The target is a probable thiopurine S-methyltransferase from bacteria.

Target sequence: MKKIDQKYWQNRYQTNDIAWDTGKITTPIKAYIDQIEDQSIKILIPGCGNGYEYEYLIKKGFYNSFVADYAQTPIDNLKKRIPNCNANQLLISDFFELEGSYDLIIEQTFFCALNPELRVKYAQKMLSLLSPKGKIIGLLFQFPLTEAGPPFGGSKEEYLKLFSTNFNIKTIETAYNSIKPREGNELFFIFTKK

Starting binder sequence: GNPYYLSREELESFRRKIRAIIREPTPENRRKLGRPSIILSFRLDGMIRELEAEGREPTPEEAALMREIAAVAREALDAYERQ

The predicted pose of the binder on its target:
């Protein structure tokens, strides 16, 4: 029994050492956040993962920030790392059932986990969650969309077609400051409400 | 089922692609290691999260597969960093 438990933790440790979990916020998102002067804006991070974006936001004084995840476990793990966080900001909810009005939504690694059949619904839900001058920023993978995903990819052209229906496209370009394993495979984007 | 599951056949296909890239070291081959590393890491993270959400430990077969996935992802990352 303990050998199986130890092997399980060893595999998880190897995942954290090798996978993209660097223990911190990814550089393109950090660089964007560092440029925001108004710390009072309401921010949402759907599909929170390890929650490093939320942790960074709180550290920088963005106290009106929220994370959402469908599963309890990611939320519990985040609470352990940030014990003084406001529990009302840690939402356990289906993304498609979320309500609210956010000035900024940060997308990383959530869109690529969704069944591609949900991509139109994702765009519509994101629009419904934005305040009148709200925006979405984030990262989208630029490699061929595969049937076998996740992660499901796409192209700049496919993303423009999908998102231009609901949003103004301010920027969608290959990220210049990706972490090394992701270089050339991420598009940094800024979409604004029409 | 587990939406992040990666079959042994799929894993071998990634291994072959990674090793082919490593055998032809050029300034541009570095970026070609990025896609397999991203995909394998994402799948492994997802498999672990699904087990945690279900409150169960992996079977011996699942654990062996997960270790193999981690090893192939490490091979790609190590090669990327050596360039």
């Amino acid at each position: 029994m303990k050998k199986i438990d130890q092997k399980y933790w060893q595999n998880r440790y190897q995942t954290n050492d090798i996978a993209w979990d660097t223990g911190k916020i990814t550089t393109p998102i950090k660089a964007y956040i560092d440029q925001i002067e108004d710390q009072s804006i309401k921010i949402l991070i759907p599909g929170c993962g390890n929650g490093y974006e939320y942790e960074y936001l709180i550290k920088k004084g963005f106290y009106n920030s929220f994370v959402a995840d469908y599963a309890q476990t990611p939320i519990d793990n985040l609470k352990k790392r940030i014990p003084n966080c406001n529990a009302n900001q840690l939402l356990i909810s289906d993304f498609f059932e979320l309500e609210g009005s956010y000035d900024l939504i940060i997308e990383q690694t959530f869109f690529c986990a969704l069944n591609p059949e949900l991509r139109v619904k994702y765009a519509q839900k994101m629009l419904s969650l934005l305040s009148p001058k709200g925006k979405i920023i984030g990262l989208l993978f630029q490699f061929p969309l595969t049937e076998a995903g996740p992660p499901f990819g796409g192209s700049k052209e496919e993303y423009l077609k999908l998102f231009s229906t609901n949003f103004n496209i301010k920027t969608i370009e290959t990220a210049y400051n990706s972490i090394k394993p992701r270089e050339g495979n991420e598009l940094f984007f800024i979409f604004t409400k029409k | 089922g587990n939406p992040y599951y990666l079959s042994r056949e799929e894993l071998e296909s990634f291994r072959r692609k990674i090793r082919a890239i490593i055998r032809e070291p050029t300034p541009e081959n570095r970026r070609k290691l990025g896609r397999p590393s991203i995909i394998l890491s994402f799948r492994l993270d997802g498999m672990i999260r699904e087990l945690e959400a279900e409150g169960r430990e992996p079977t011996p077969e699942e654990a062996a597969l997960m270790r193999e996935i981690a090893a192939v992802a490490r091979e790609a990352l190590d090669a990327y960093e050596r360039q």

Every structure and binding outcome here is a prediction, and nothing has been measured.

## Trial 1: Pro3 and Tyr80

The binder receives p.Pro3Val and p.Tyr80Glu. Pro3, in a loop, grazes target Gly149 and Pro150. Tyr80, in helix 3, rests against target Lys180 and Pro181 and hydrogen-bonds to the Lys180 backbone and Glu183.

The pair is computed to be unfavorable. The binder shifts, Val3 still brushes Pro150, and Glu80 holds no lasting contact. Losing tyrosine's ring and hydrogen bonds is the likelier cause.

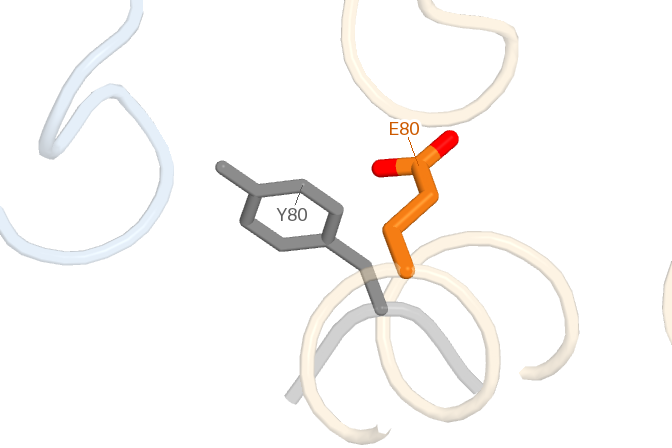
p.Tyr80Glu, with the old binder overlaid on the new pose, shows the old side chain in gray and the new in orange, with no target residue (blue in other close-ups) near enough to draw. Only one of the repeated predictions is pictured each time, with dashes for its possible hydrogen bonds; some don't hold up in repeat predictions, and the text doesn't count them.

## Trial 2: Ser37 and Glu52

Next come p.Ser37His and p.Glu52Leu, both in binder helix 2. Ser37 skims target Pro181, while Glu52 just reaches target Thr73 and Asn77.

This combination is computed to be favorable and becomes the parent sequence. His37 leans on Pro181 and hydrogen-bonds to the target's Ile18 backbone. Leu52 nestles among target Ile4, Asp5, Gln6 and Trp9, where the isoleucine and tryptophan plausibly suit a nonpolar partner. Binder Glu57 also engages target Trp9 and Arg12, and binder Met66 meets target Tyr13. Either substitution could be responsible.

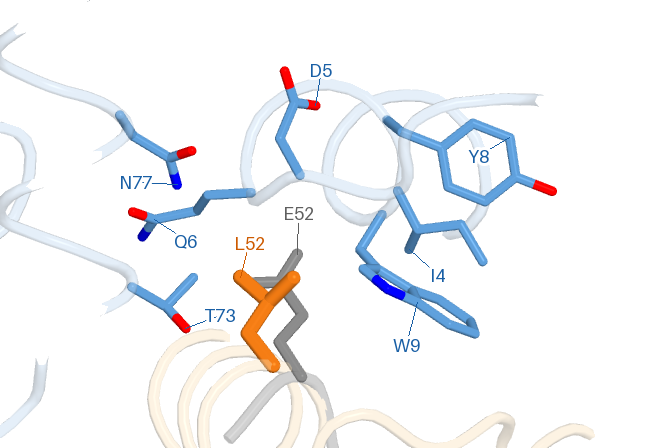
p.Glu52Leu is shown with target Ile4, Asp5, Gln6, Trp9, Thr73 and Asn77.

## Trial 3: Ile38 and Glu50

Binder helix 2 takes p.Ile38Tyr and p.Glu50Asp. Ile38 sits among target Trp20, Phe141, Phe143, Arg182 and Asn185, whereas Glu50 only brushes target Tyr70.

The result is computed to be strongly unfavorable. Tyr38 loses Phe143 and Asn185, and Asp50 has no stable partner. A bulky ring may fit poorly where isoleucine reached the whole cluster.

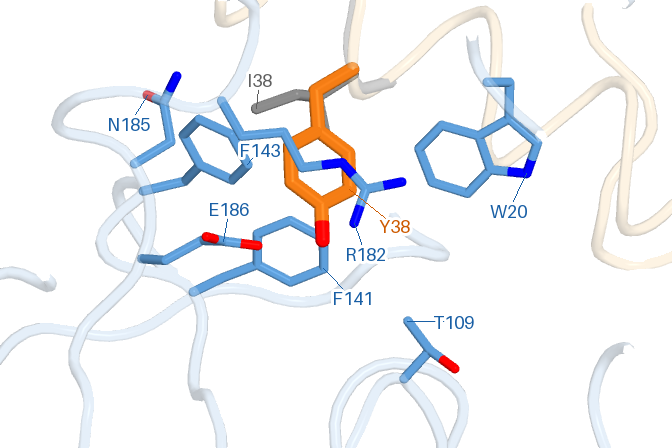
p.Ile38Tyr appears with target Trp20, Phe141, Phe143, Arg182 and Asn185.

## Trial 4: Ile39, Leu52 and Ala63

This trial combines p.Ile39Leu, p.Leu52Arg and p.Ala63Phe. Binder Ile39 touches target Pro151, Leu52 occupies the patch around target Trp9, and Ala63, in helix 3, meets target Tyr13.

Together they are computed to be highly unfavorable. Leu39 adds target Phe143, but Arg52 leaves its patch for target Thr73, and Phe63 lies against target Asp5 and Trp9. The pose moves and binder His37 loses its hydrogen bond. Charge at 52 or bulk at 63 could be displacing the binder.

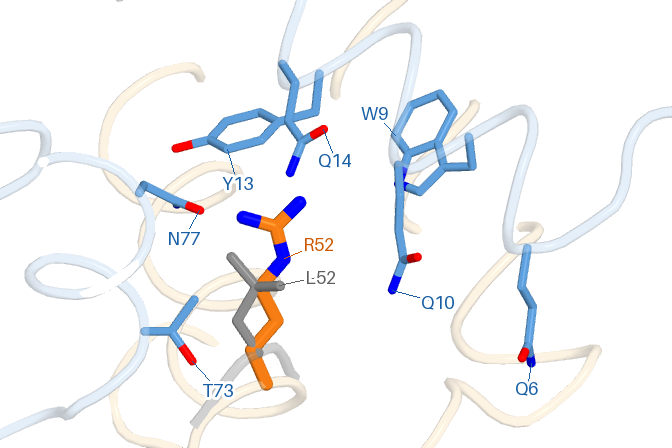
p.Leu52Arg is drawn with target Gln6, Trp9, Tyr13 and Thr73.

## Trial 5: Asp45, Leu52 and Met66

The substitutions are p.Asp45Glu, p.Leu52Glu and p.Met66Leu. In binder helix 2, Asp45 contacts target Trp20 and hydrogen-bonds to target Gln10, while Leu52 lies by target Trp9. Met66, in helix 3, touches target Tyr13.

The set is computed to be unfavorable. In a shifted pose, Glu45 approaches the like-charged target Asp21, Leu66 disengages, and Glu52 forms a salt bridge with target Arg12. That ion pair probably cannot make up for the lost nonpolar packing.

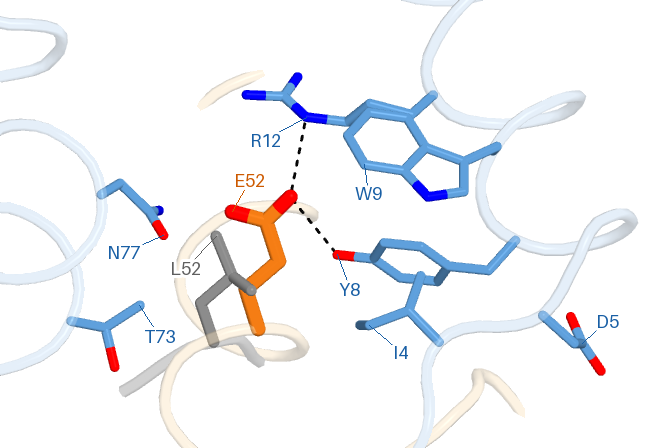
p.Leu52Glu is seen with target Ile4, Asp5, Trp9 and Arg12.

## Trial 6: Arg35, Asp45 and Ala53

Binder helix 2 receives p.Arg35Gln, p.Asp45Glu and p.Ala53Ile. Arg35 lies against target Phe143, Asp45 engages target Gln10 and Trp20, and Ala53 has no regular partner.

These are computed to be favorable, and all three enter the parent sequence. Gln35 keeps Phe143, the larger Ile53 reaches target Ala71, and binder Arg49 gains a salt bridge with target Asp69. Those additions may explain the gain. Glu45 retains Trp20 but loses Gln10 and again nears Asp21, so it may merely be tolerated.

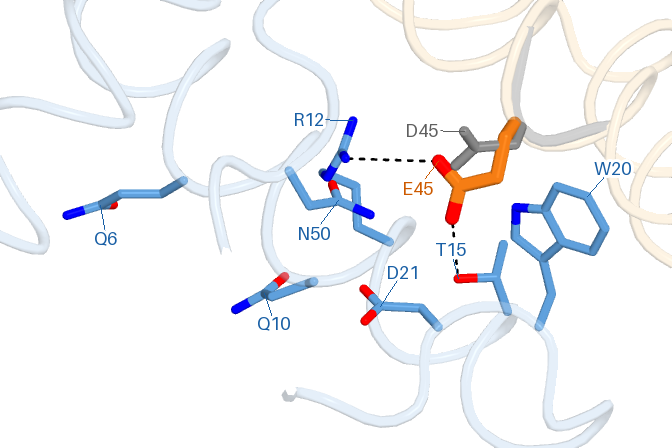
p.Asp45Glu is shown with target Gln10, Trp20 and Asp21.

## Trial 7: Ile38, Phe42 and Pro58

Here the binder carries p.Ile38Ser, p.Phe42Leu and p.Pro58Ala. Ile38 occupies the cluster around target Phe141. A helical turn away, Phe42 contacts target Trp20, Thr109, Cys112, Ala113, Pro150 and Pro151. Pro58, in a loop, makes no consistent contact.

The variant is computed to be severely unfavorable. It cannot be placed reliably on the target, so its contacts are unknown. Shrinking two neighboring hydrophobic side chains likely hollows out the center of the interface.

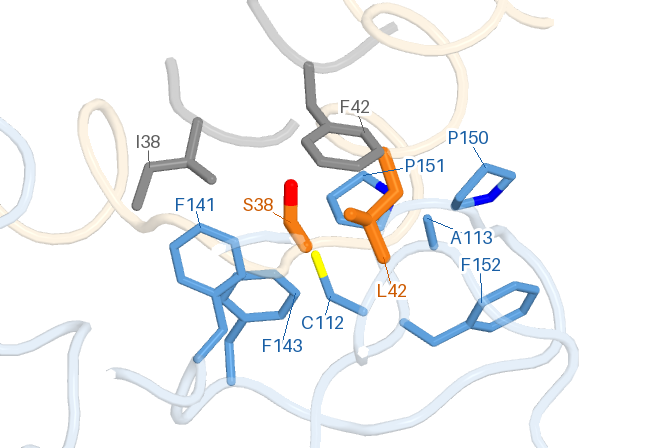
p.Phe42Leu and p.Ile38Ser are overlaid on the earlier pose, with target Cys112, Ala113, Phe141, Phe143, Pro150 and Pro151.

## Trial 8: Ile38, Glu45 and Arg49

Binder helix 2 takes p.Ile38Val, p.Glu45Phe and p.Arg49Ile. Ile38 sits in its largely aromatic cluster, Glu45 touches target Trp20 near Asp21, and Arg49 pairs with target Asp69.

A markedly unfavorable effect is computed. Val38 keeps only target Phe141 and Arg182, Phe45 stays on Trp20, and Ile49 merely grazes target Gln6. Both the shorter reach at 38 and the missing salt bridge probably matter.

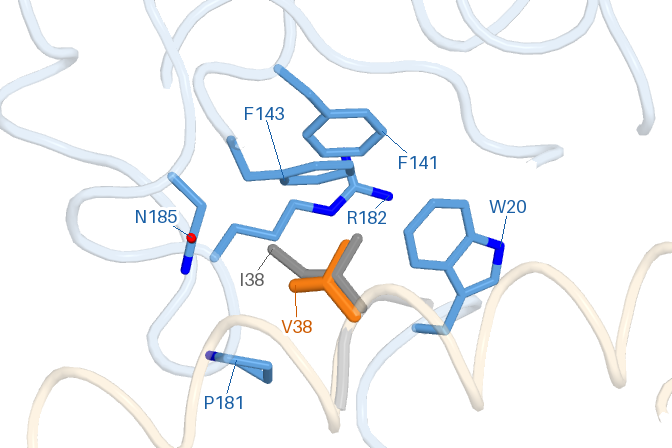
p.Ile38Val appears with target Trp20, Phe141, Phe143, Arg182 and Asn185.

## Trial 9: Leu6, Pro36 and Arg67

The trial introduces p.Leu6Met in a binder loop, p.Pro36Ala in helix 2 and p.Arg67Ala in helix 3. None of the old residues consistently touches the target.

The trio is computed to be favorable and joins the parent sequence. Of the new residues, only Ala67 reaches the target, brushing Tyr13. However, binder Arg31 now engages target Gly184 and Asn185, and binder Ile39 gains target Phe143. Replacing proline restores a backbone hydrogen-bond donor and may let helix 2 settle differently, though no substitution is tested alone.

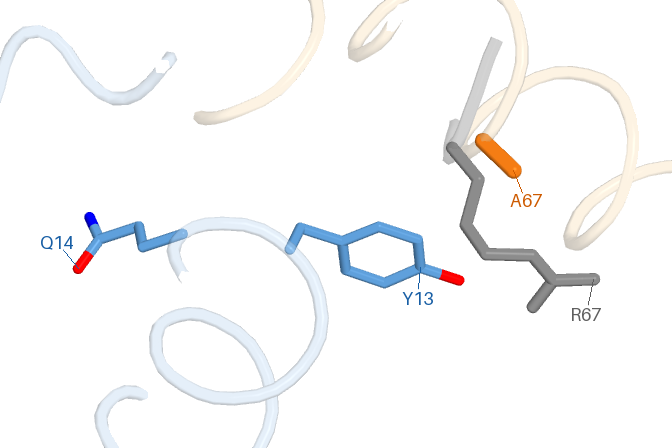
p.Arg67Ala is drawn with target Tyr13 and Gln14.

## Trial 10: Arg23 and Leu40

With p.Arg23Ala in binder helix 1 and p.Leu40Ala in helix 2, two residues without stable target contacts are trimmed.

The change is computed to be neutral, and the parent sequence stays. Neither alanine engages the target. A few contacts lapse elsewhere, including binder Ile39 with target Phe143, apparently at little cost.

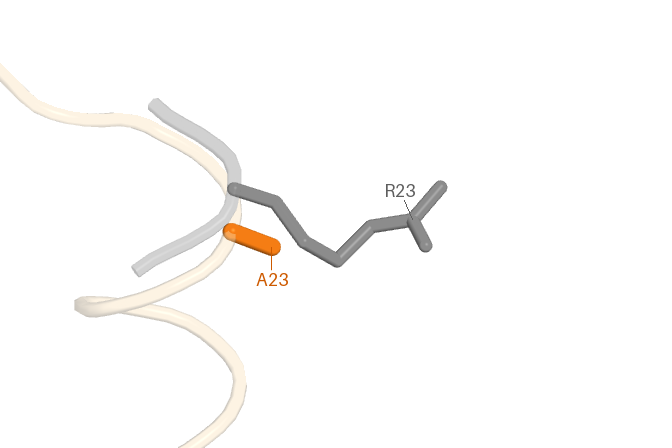
p.Arg23Ala has no target residue near enough to draw.

## Trial 11: Arg23, Ala64 and Glu81

Now p.Arg23Ala accompanies p.Ala64Asp and p.Glu81Asp in binder helix 3. All three positions lack lasting target partners.

The outcome is computed to be essentially unchanged. The replacements also stay clear, which may explain why the added negative charge is tolerated. Binder Arg74 loses its hydrogen bond to the target's Asp17 backbone.

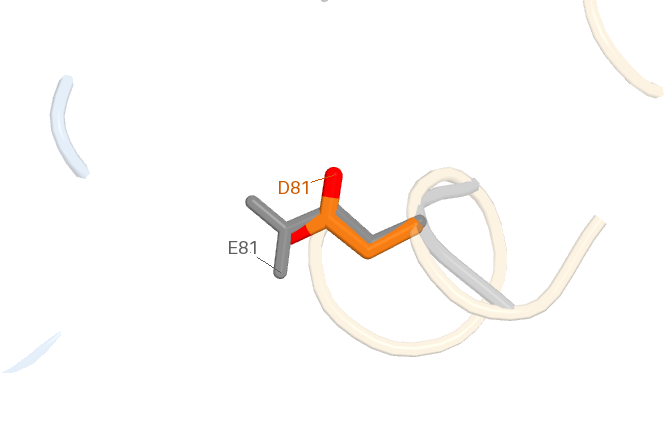
p.Glu81Asp is shown with no target residue in range.

## Trial 12: Ser7 and Leu11

The binder takes p.Ser7Pro in a loop and p.Leu11Val in helix 1, where neither old residue holds the target.

This pair is computed to be neutral. Both positions remain uninvolved, and a new contact between binder Ala73 and target Ile18 brings no evident benefit.

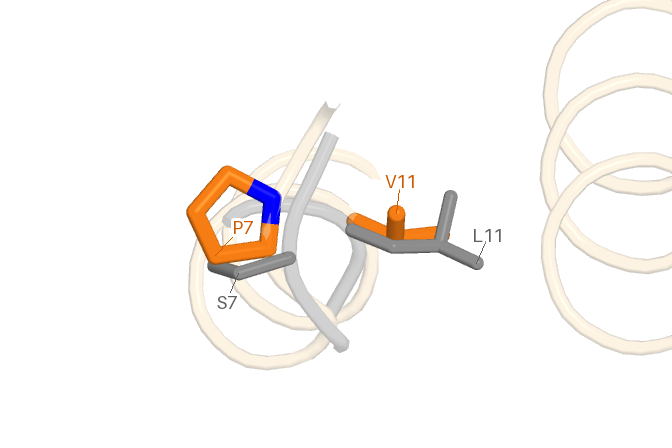
p.Ser7Pro and p.Leu11Val appear without nearby target residues.

## Trial 13: Leu11, Ser13 and Thr26

Here p.Leu11Val and p.Ser13Gly alter binder helix 1, and p.Thr26Ser alters a loop. None of these positions regularly meets the target.

No appreciable change is computed. The smaller residues form no contacts either, and binder Leu52 slips off target Trp9 without a clear penalty.

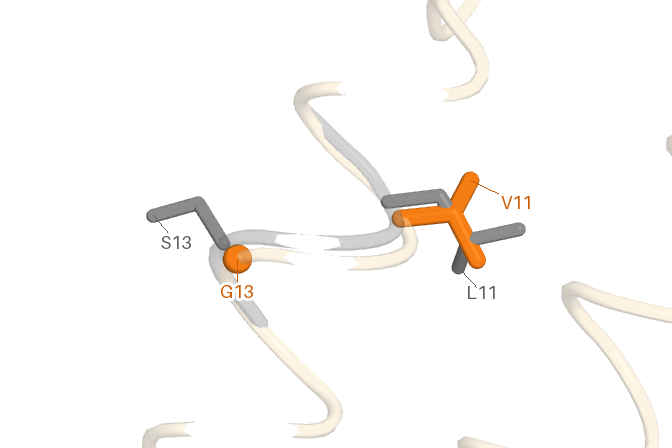
p.Leu11Val and p.Ser13Gly lie too far from the target for its residues to be drawn.

## Trial 14: Phe14, Ile21 and Lys32

The substitutions p.Phe14Leu and p.Ile21Leu fall in binder helix 1, and p.Lys32Arg in helix 2. The old side chains have no persistent target contacts.

Their effect is computed to be negligible. The replacements stay off the target too. Binder Arg43 gains a hydrogen bond to the target's Gly149 backbone while Ile39 and Leu52 lose some packing, perhaps balancing out.

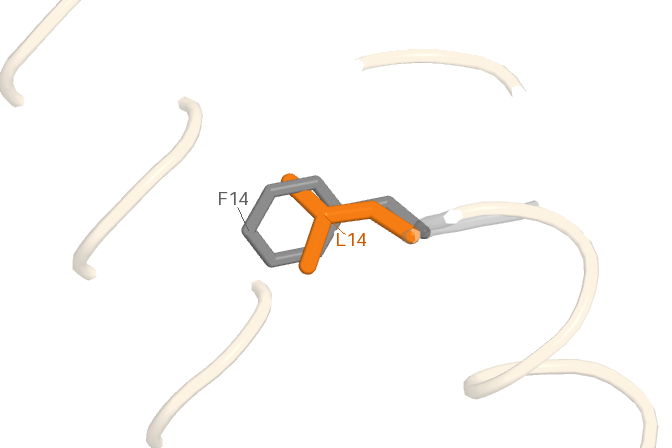
p.Phe14Leu is shown with no target residue close by.

## Trial 15: Ser13, Thr26 and Ala64

This trial regroups p.Ser13Gly, p.Thr26Ser and p.Ala64Asp, all at binder positions without firm target contacts.

The combination is computed to be neutral. No contacts appear or disappear, consistent with these positions contributing little to the interface.

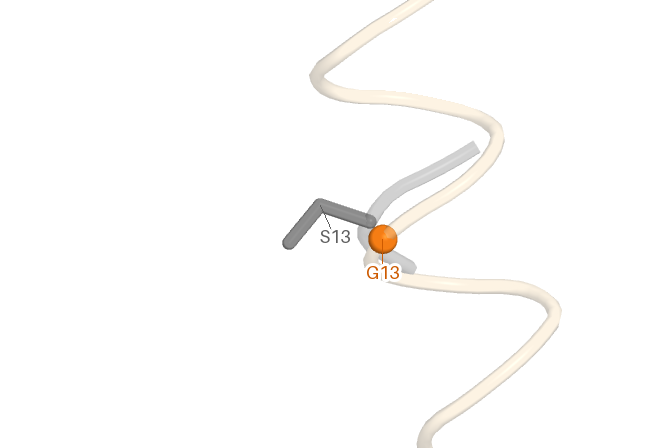
p.Ser13Gly has no target residue within drawing range.

## What the predictions favor

The best design comes from trial 9 and is predicted to be far better than the start, with a confidently modelled interface. It carries p.Leu6Met, p.Arg35Gln, p.Pro36Ala, p.Ser37His, p.Asp45Glu, p.Glu52Leu, p.Ala53Ile and p.Arg67Ala.

Final binder sequence: GNPYYMSREELESFRRKIRAIIREPTPENRRKLGQAHIILSFRLEGMIRELLIEGREPTPEEAALMAEIAAVAREALDAYERQ

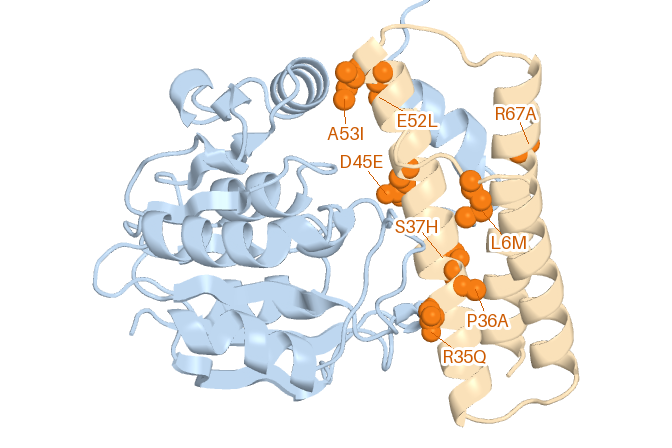
The final complex shows the target in pale blue, the binder in pale orange and side chains changed from the start as orange spheres.

The predictions favor a hydrophobic center on binder helix 2: isoleucine at 38 beside target Phe141, and phenylalanine at 42 against target Cys112, Ala113, Pro150 and Pro151. Nonpolar Leu52 and Ile53 extend that surface to target Trp9 and Ala71, and binder Met66 covers target Tyr13.

Around this center, the models favor polar groups with specific partners: binder His37 with the target's Ile18 backbone, Arg49 with target Asp69, and Tyr80 with target Lys180 and Glu183.

Because substitutions come in groups, individual effects remain inferences. Still, the predictions argue against resizing binder Ile38, shrinking Phe42, placing a charge at 52, or giving up Arg49 or Tyr80. The helix 1 positions tested offer more freedom but no computed gain.